This document concerns the phage terminase small subunit P27 family protein from Latilactobacillus; the sequence used may be only one domain of it.

Target sequence: MAGRKPKLTTDKNDRKDQRDRTAELIENQSGFRQLQKSPPKYLEGKAAWMYRTIYSELERSGQLEVIKQLDLNLVSVFCINYELLRTAYDDVRENGQTKMAFKTVVNPVTGDVIAHDFTGFKQNPNVKIIDMATKNIKALSIELGFSPTSRATLMKVIKPDKEGASMEEIAKMFGGKQSEG
Starting minibinder sequence: MNNEEMEKAIEELKEASDKAKTLEESMKLYSKLTKLVIKFLKEVPQEEIDQDIMEKANGLLFELKKKIFSQ

The two are predicted to dock like this:
Amino acid sequence: MAGRKPKLTTDKNDRKDQRDRTAELIENQSGFRQLQKSPPKYLEGKAAWMYRTIYSELERSGQLEVIKQLDLNLVSVFCINYELLRTAYDDVRENGQTKMAFKTVVNPVTGDVIAHDFTGFKQNPNVKIIDMATKNIKALSIELGFSPTSRATLMKVIKPDKEGASMEEIAKMFGGKQSEG
Amino acid sequence: MNNEEMEKAIEELKEASDKAKTLEESMKLYSKLTKLVIKFLKEVPQEEIDQDIMEKANGLLFELKKKIFSQ
Repeated sequence: MAGRKPKLTTDKNDRKDQRDRTAELIENQSGFRQLQKSPPKYLEGKAAWMYRTIYSELERSGQLEVIKQLDLNLVSVFCINYELLRTAYDDVRENGQTKMAFKTVVNPVTGDVIAHDFTGFKQNPNVKIIDMATKNIKALSIELGFSPTSRATLMKVIKPDKEGASMEEIAKMFGGKQSEG
Repeated sequence: MNNEEMEKAIEELKEASDKAKTLEESMKLYSKLTKLVIKFLKEVPQEEIDQDIMEKANGLLFELKKKIFSQ
């Protein structure tokens, strides 16, 4: 039985299912498959969550016409960097931007601990991790071609220097008396 | 750059990762690897990219992430 090619049309007067099928064929015939909706199996936890969030934003903003399955590797690396960022951010939120440093003083004869002398404050190492991951994510965003609005949406929690608001918000969470870095 | 150059670069970063002993060293390698992946995906046509190489790069990224948070 000879197969019948489906009618290719963008005419609004044709049935919707034919228009939808035509749009799908045009995209597939361009040689680029749609980006998968589900996160790849190697993304777990916060990275998988970020993948779903990116997909939703791309869908909302119409960017799924540009970001395709060939971009999956780059999106995945973005999500891995996001997980690093979010983990570091959560630590700073819980433990603050600085830590008290102590020197353990021991009895040189017995080895017994006799004091823990305060020696000052040290920066939470996660503050530097946030800075590094933010830079990586910005570079990845540029290569993925995210719109400025989408970049702002996806990076909202991590841009402390734009108006200083994020770091001020972190300080308020810890009672507002911690030093700012 | 090509698949062979990328694989060699990943192996060099893996060796450096095994020797890294400080948080700062591990962070530097993580950033280098991220930049390397961006360059690789930008310069190599998508149909020519070796997925085994990408699995190695992703694996090293996860290894370095674990190392960063253990230090």

Every structure and every outcome below is computed, not measured, so real experiments could tell a different story.

The first candidate carries two edits on the binder's second helix, p.Met27Trp and p.Tyr30Thr. In the starting design, which is the parent here, Met27 lies against the target's Lys128, Ile129 and Met132, while Tyr30 touches Asn81, Leu84 and Met132. The pair is predicted to be severely damaging, and the starting design remains the parent. The model no longer settles on one way of docking the binder, so no new contacts can be read. A bulky, rigid Trp may fit poorly where a flexible Met sat, and Thr gives up much of the Tyr surface, but the two effects cannot be separated.

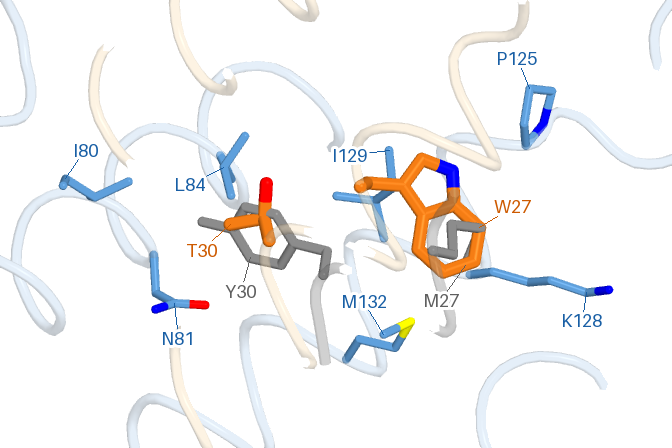
Close-up of p.Met27Trp and p.Tyr30Thr, with the old side chains in gray, the new ones in orange and target residues including Ile129 and Met132 in blue. The close-ups each come from a single predicted structure, whose polar contacts are dashed; the text counts only contacts that most of the models share.

The next candidate combines p.Ile38Trp on helix 2 with p.Leu61Phe on helix 3. The parent's Ile38 rests on the target's Leu140 and Glu143, and its Leu61 on Val77 and Ile80. This candidate underperforms the parent in silico by a wide margin, and neither edit is kept. Its predicted placement on the target is lost. Both edits swap an aliphatic side chain for a larger aromatic one, so crowding is a reasonable suspicion, though nothing here shows which position suffers.

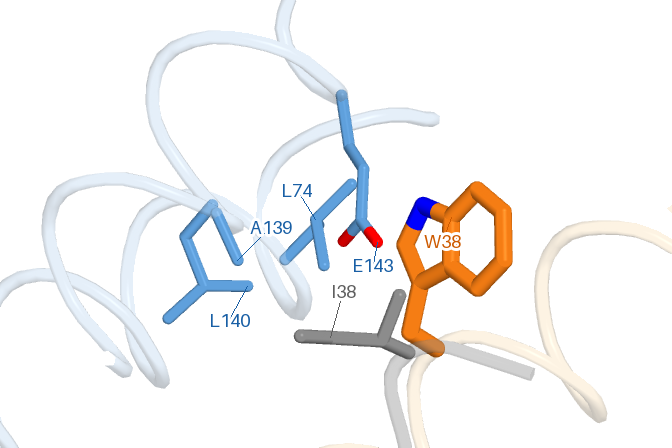
Close-up of p.Ile38Trp beside the target's Leu74, Ala139, Leu140 and Glu143.

Position 27 comes up again with p.Met27Gln, this time alongside p.Leu61Asp. Both parent residues are hydrophobic: Met27 sits on Lys128, Ile129 and Met132 of the target, and Leu61 on Val77 and Ile80. The double edit is predicted to be highly damaging, so the parent stands. No dependable pose comes out of the model. The likeliest reason is polarity, since a charged Asp facing Val77 and Ile80 should be costly, and Gln is also less at home than Met on a largely nonpolar patch.

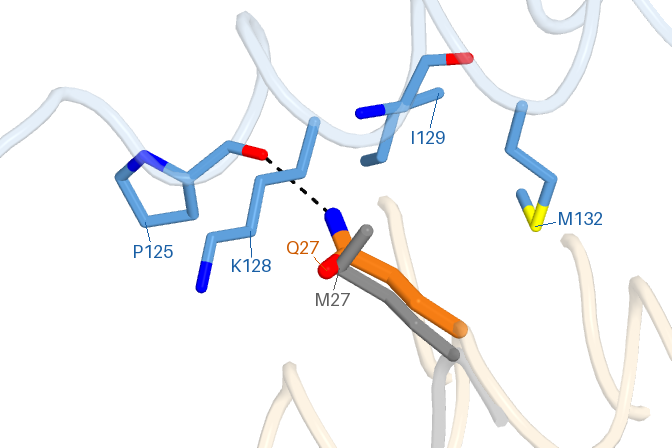
Close-up of p.Met27Gln near the target's Pro125, Lys128, Ile129 and Met132.

The following candidate pairs p.Ser31Leu, on helix 2, with p.Ile49Gly, in the loop between helices 2 and 3. Both parent residues are peripheral: Ser31 only grazes the target's Met132 and Asn136, and Ile49 makes slight contact with Asn73. Even so, the candidate falls far below the parent in silico, and the parent is retained. The model cannot place the binder with any certainty. Such light contacts don't account for so large a drop; the flexibility that Gly brings to a loop may contribute, but that is a guess.

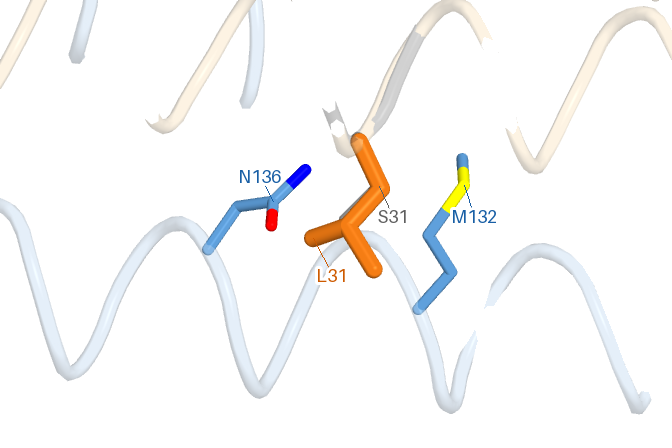
Close-up of p.Ser31Leu, laid onto the parent's pose, near the target's Met132 and Asn136.

Helix 3 takes both edits in the next candidate, p.Met54Gln and p.Phe69Tyr. In the parent, Met54 lies on the target's Asn73, and Phe69 is surrounded by Leu84, Thr87, Ala88 and Ile129. The prediction is strongly unfavorable, and neither edit goes forward. Again the modelled interface dissolves. Tyr adds a polar hydroxyl to a ring that sits among mostly nonpolar neighbors, which may be part of the cost, but Gln54 could equally be responsible.

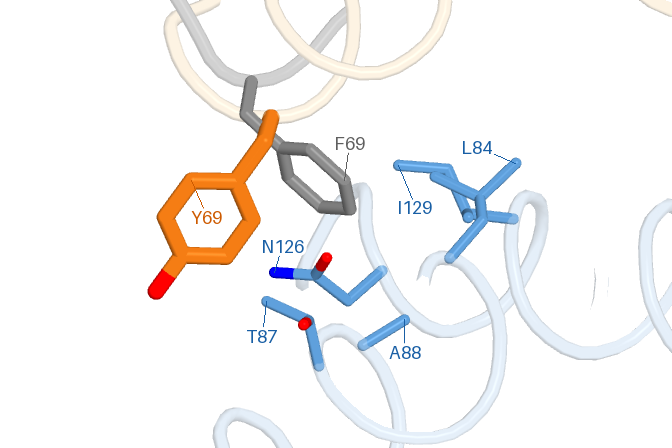
Close-up of p.Phe69Tyr with the target's Leu84, Thr87, Ala88, Asn126 and Ile129.

Now p.Leu41Phe, on helix 2, arrives with p.Lys65Leu, on helix 3. The parent's Leu41 touches the target's Asn73 and Leu74. Its Lys65 forms a salt bridge with the target's Glu83 and also lies along Leu84. The pair is predicted to be very damaging, and the parent is unchanged. With no trustworthy pose, the fate of either residue is unknown. The clearest chemical loss is the positive charge opposite Glu83, which Leu cannot replace, although this candidate alone doesn't clear Phe41 of blame.

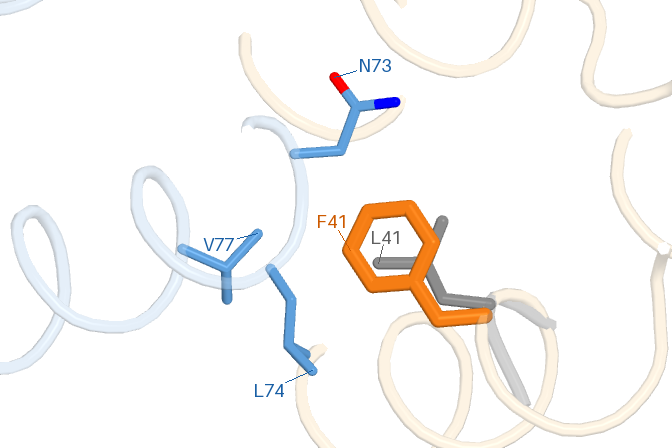
Close-up of p.Leu41Phe, laid onto the parent's pose, near the target's Asn73, Leu74 and Val77.

Two Gln residues become hydrophobic in the candidate with p.Gln46Ile, in the loop, and p.Gln51Phe, near the start of helix 3. Gln46 rests on the target's Leu70 in the parent, and Gln51 only brushes Asn73. Compared with that parent, the candidate underperforms heavily in silico and is set aside. The model finds no convincing arrangement of the two chains. Phe can't hydrogen-bond through its side chain as Gln can, which may matter next to a polar Asn, but the pairing leaves the cause open.

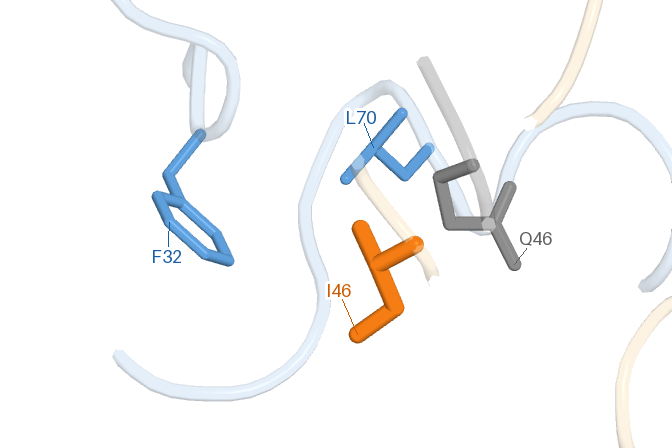
Close-up of p.Gln46Ile near the target's Phe32 and Leu70.

The same loop position changes to a different residue in p.Gln46Met, joined by p.Phe69Asp on helix 3. As before, the parent's Gln46 lies on the target's Leu70, and Phe69 fills a space lined by Leu84, Thr87, Ala88 and Ile129. The computed effect is a steep loss, and the parent carries on. Once more there is no reliable pose to inspect. Putting a negative charge where an aromatic ring met nonpolar side chains is the more obvious liability, though Met46 isn't tested on its own.

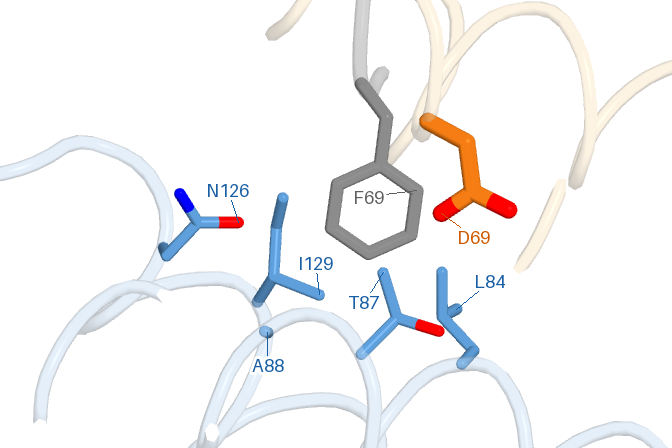
Close-up of p.Phe69Asp with the target's Leu84, Thr87, Ala88, Asn126 and Ile129.

Milder substitutions follow: p.Leu23Val on helix 2 and p.Phe69Met on helix 3. Leu23 leans on the target's Pro125 in the parent, while Phe69 keeps its contacts with Leu84, Thr87, Ala88 and Ile129. Mild or not, the pair is predicted to be severely damaging, and neither edit is adopted. The predicted complex loses its definition. Both replacements remain hydrophobic, so polarity can't be the reason; a smaller Val and the loss of the aromatic ring may leave these contacts less well filled.

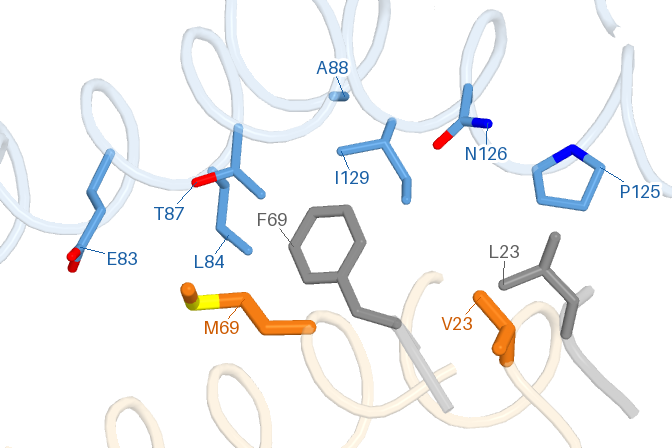
Close-up of p.Phe69Met and p.Leu23Val with target residues including Leu84, Thr87, Pro125 and Ile129.

The next candidate carries p.Lys42Arg on helix 2 and p.Phe62Leu on helix 3. The parent's Lys42 touches the target's Glu143 and forms a salt bridge with it, and Phe62 sits on Ile80. Together the edits are predicted to be strongly advantageous, and this candidate, with both changes, becomes the parent. Arg42 keeps the salt bridge and contact with Glu143, and its backbone now hydrogen-bonds to the target's Arg4. Leu62 reaches Tyr42 as well as Ile80. Elsewhere, Gln51 gains a hydrogen bond to Asn73, and Lys65 now also touches Glu83. Retained positive charge and a compact aliphatic side chain both seem to suit their surroundings, but the gain belongs to the pair.

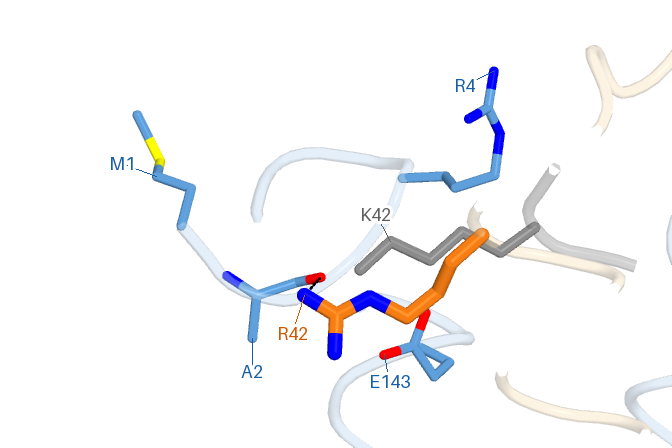
Close-up of p.Lys42Arg with the target's Met1, Ala2, Arg4 and Glu143.

From this parent, a single edit on helix 3, p.Met54Ile, changes a residue that rests on the target's Asn73. It is predicted to be damaging, plainly though not drastically, and Met54 is kept. Ile54 still touches Asn73, so the local contact survives. The differences appear elsewhere: Arg42 loses its close contact with Glu143, and Phe69 no longer meets Ala88. Ile is stiffer and branched near the backbone, which may shift how the helix sits, but the contacts don't prove it.

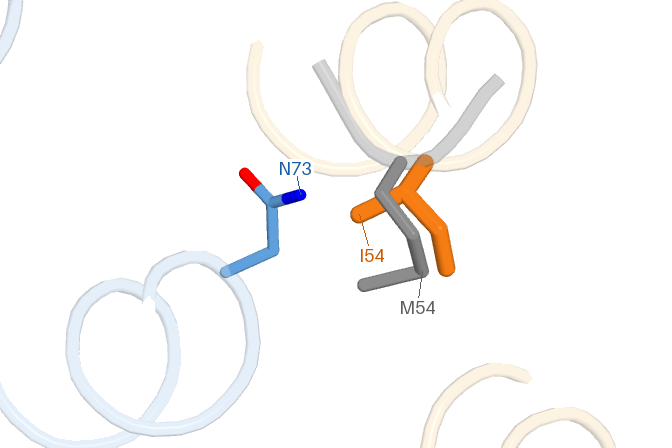
Close-up of p.Met54Ile near the target's Asn73.

Position 23 is then edited alone, as p.Leu23Ser. In the parent, Leu23 lies against the target's Pro125. The candidate underperforms by a large margin in silico, and Leu stays. Ser23 makes no steady contact with the target, and Arg42 again loses its close contact with Glu143. Because nothing else changes, the loss can be assigned to this edit: a small, polar side chain probably cannot replace the nonpolar surface that Leu offers Pro125.

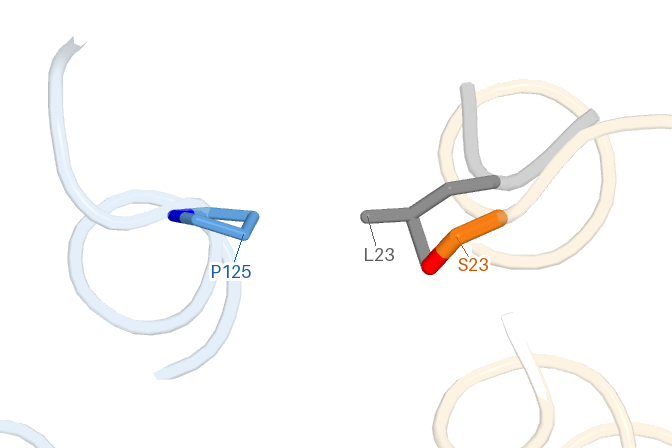
Close-up of p.Leu23Ser near the target's Pro125.

Another pair joins p.Ser31Asn on helix 2 to p.Asn58Trp on helix 3. The parent's Ser31 touches the target's Met132, and its Asn58 hydrogen-bonds to Tyr42 and Asn73 while also lying against Tyr42. The combination is predicted to be damaging, and the parent holds. Yet the new contacts look generous. Asn31 keeps Met132 and adds a hydrogen bond to Asn136, and Trp58 spreads over Tyr42, Asn73, Ser76, Val77 and Ile80 while still hydrogen-bonding to Asn73. On the other side of the ledger, the hydrogen bonds from Asn58 to Tyr42 and from Gln51 to Asn73 are gone. Those polar losses may weigh more than the added surface, but the contacts don't settle it.

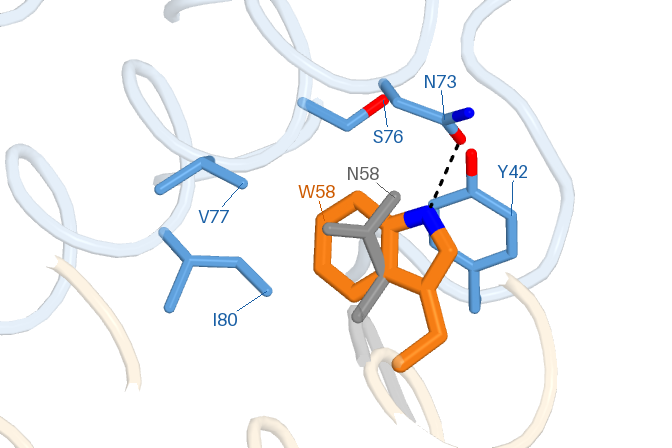
Close-up of p.Asn58Trp with the target's Tyr42, Asn73, Ser76, Val77 and Ile80.

Next comes p.Tyr30Asn, alone, on helix 2. In the parent, Tyr30 hydrogen-bonds to the target's Asn81 and lies against Asn81, Leu84 and Met132. The edit is predicted to be advantageous, and the Asn30 design takes over as the parent. Asn30 keeps Met132 and hydrogen-bonds to Asn136 instead, while the neighboring Thr34 picks up a hydrogen bond to Asn81. Gln51 now meets Leu70, and Lys65 meets Ile80; in exchange, Ser31 gives up Met132 and Phe69 gives up Ala88. A smaller polar side chain apparently lets this stretch of helix share its hydrogen bonding with the target's two Asn residues more effectively.

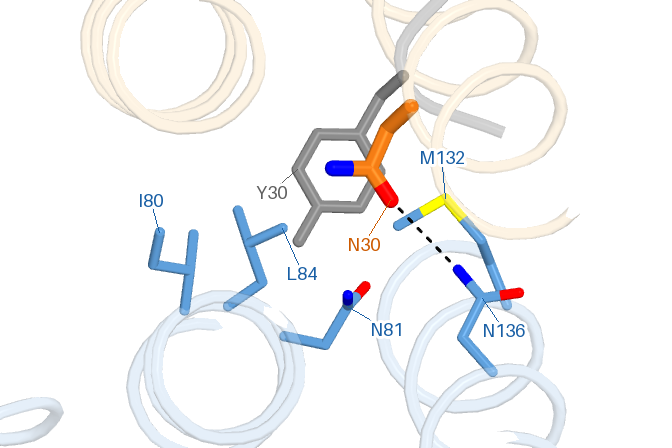
Close-up of p.Tyr30Asn with the target's Ile80, Asn81, Leu84, Met132 and Asn136.

Position 58 returns as a single edit, p.Asn58Ser, on helix 3. The parent's Asn58 rests on the target's Asn73 and hydrogen-bonds to both its side chain and its backbone. The edit is predicted to be tolerated: the candidate performs about as well as the parent, which is left as it was, with Asn58. Ser58 retains a hydrogen bond to Asn73 but not the fuller set of contacts. Keeping a small polar group at this spot may be enough to preserve most of what Asn does.

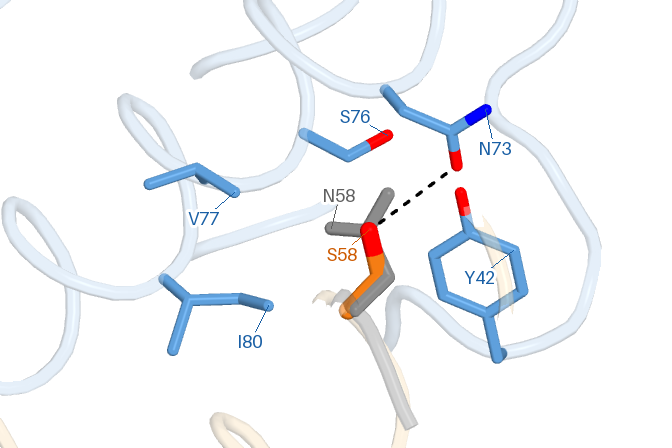
Close-up of p.Asn58Ser with the target's Tyr42, Asn73, Ser76, Val77 and Ile80.

A modest enlargement on helix 2, p.Val37Leu, affects a residue that has only marginal contact with the target's Leu74 in the parent. It is predicted to be strongly damaging, and Val37 remains. Leu37 does reach Val77, but Leu23 loses Ile129 and Phe69 loses Glu83. The longer side chain may push the binder slightly out of register with the target; the listed contacts alone don't explain so large a fall.

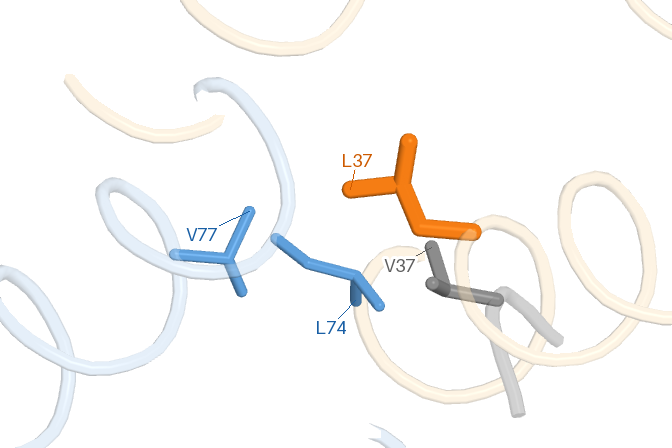
Close-up of p.Val37Leu near the target's Leu74 and Val77.

The last candidate brings p.Ile38Met and p.Leu41Phe together on helix 2. The parent's Ile38 lies on the target's Ala139, Leu140 and Glu143, and its Leu41 on Leu74. The pair outperforms the parent in silico, and both edits are carried forward. Met38 and Phe41 touch the same target residues as their predecessors. Around them, Ser31 gains a hydrogen bond to Asn136, and Thr34 and Val37 both reach Val77, while Gln51 loses Leu70. Flexible Met and broad, aromatic Phe may fill the nonpolar surface better, but their contributions can't be divided.

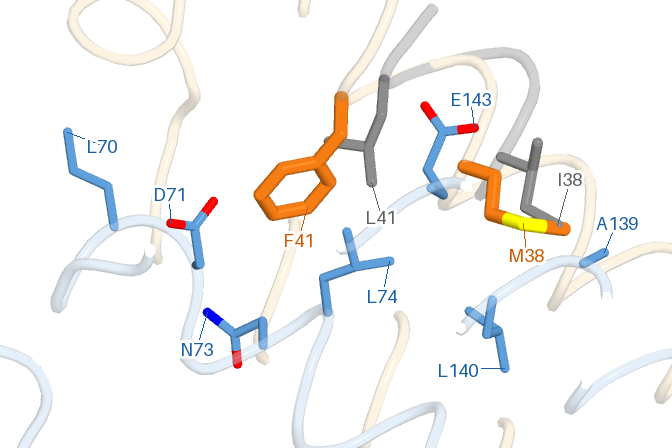
Close-up of p.Ile38Met and p.Leu41Phe with target residues including Leu74, Ala139, Leu140 and Glu143.

This last candidate is the overall best, and is predicted to be far better than the starting design. It differs by p.Tyr30Asn, p.Ile38Met, p.Leu41Phe, p.Lys42Arg and p.Phe62Leu.

Final design sequence: MNNEEMEKAIEELKEASDKAKTLEESMKLNSKLTKLVMKFFREVPQEEIDQDIMEKANGLLLELKKKIFSQ

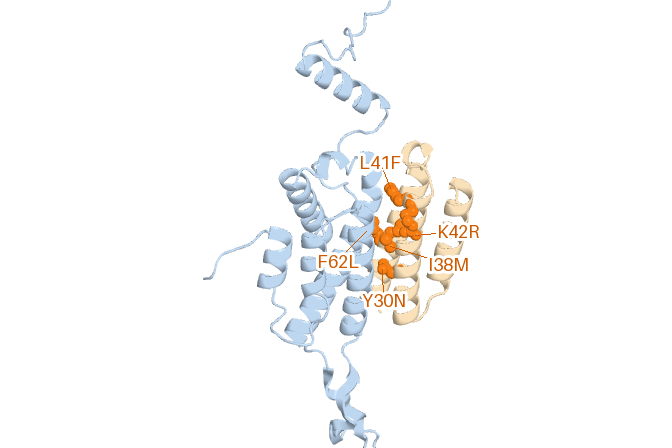
The whole final complex, with the target in pale blue, the binder in pale orange and the side chains that differ from the start as orange spheres.

What the predictions favor is a two-helix surface that is nonpolar at its core, with positive charge and hydrogen-bonding groups placed among the contacts. Leu23 has the clearest support, since Ser there is strongly damaging by itself. Met27, Leu61 and Phe69 also meet nonpolar parts of the target, and every candidate that changes them does badly, though always with a second edit present. Met38, Phe41 and Leu62 belong to the best design, but each arrived as part of a pair. Met54 is preferred over Ile, and Val37 over the larger Leu.

Positive charge belongs at positions 42 and 65, opposite the target's Glu143 and Glu83. Arg42 is present in the best design, and Lys65 is worth keeping: Leu65 appeared only in a failed pair, whose other edit, Phe41, later proved acceptable in a different background. Small polar residues suit positions 30, 31, 34 and 58, where they can hydrogen-bond to Asn81, Asn136, Asn73 or Tyr42. Asn30 is supported by its own test, and position 58 accepts Asn or Ser about equally. Gln46 and Gln51 are best left polar, with less certainty because their replacements were never tested alone.

The things to avoid are acidic groups facing the nonpolar patches, the loss of a positive charge beside Glu83 or Glu143, and added bulk judged by contact alone. Leu37 and the pair containing Trp58 both gained contacts with the target and were still predicted to be worse.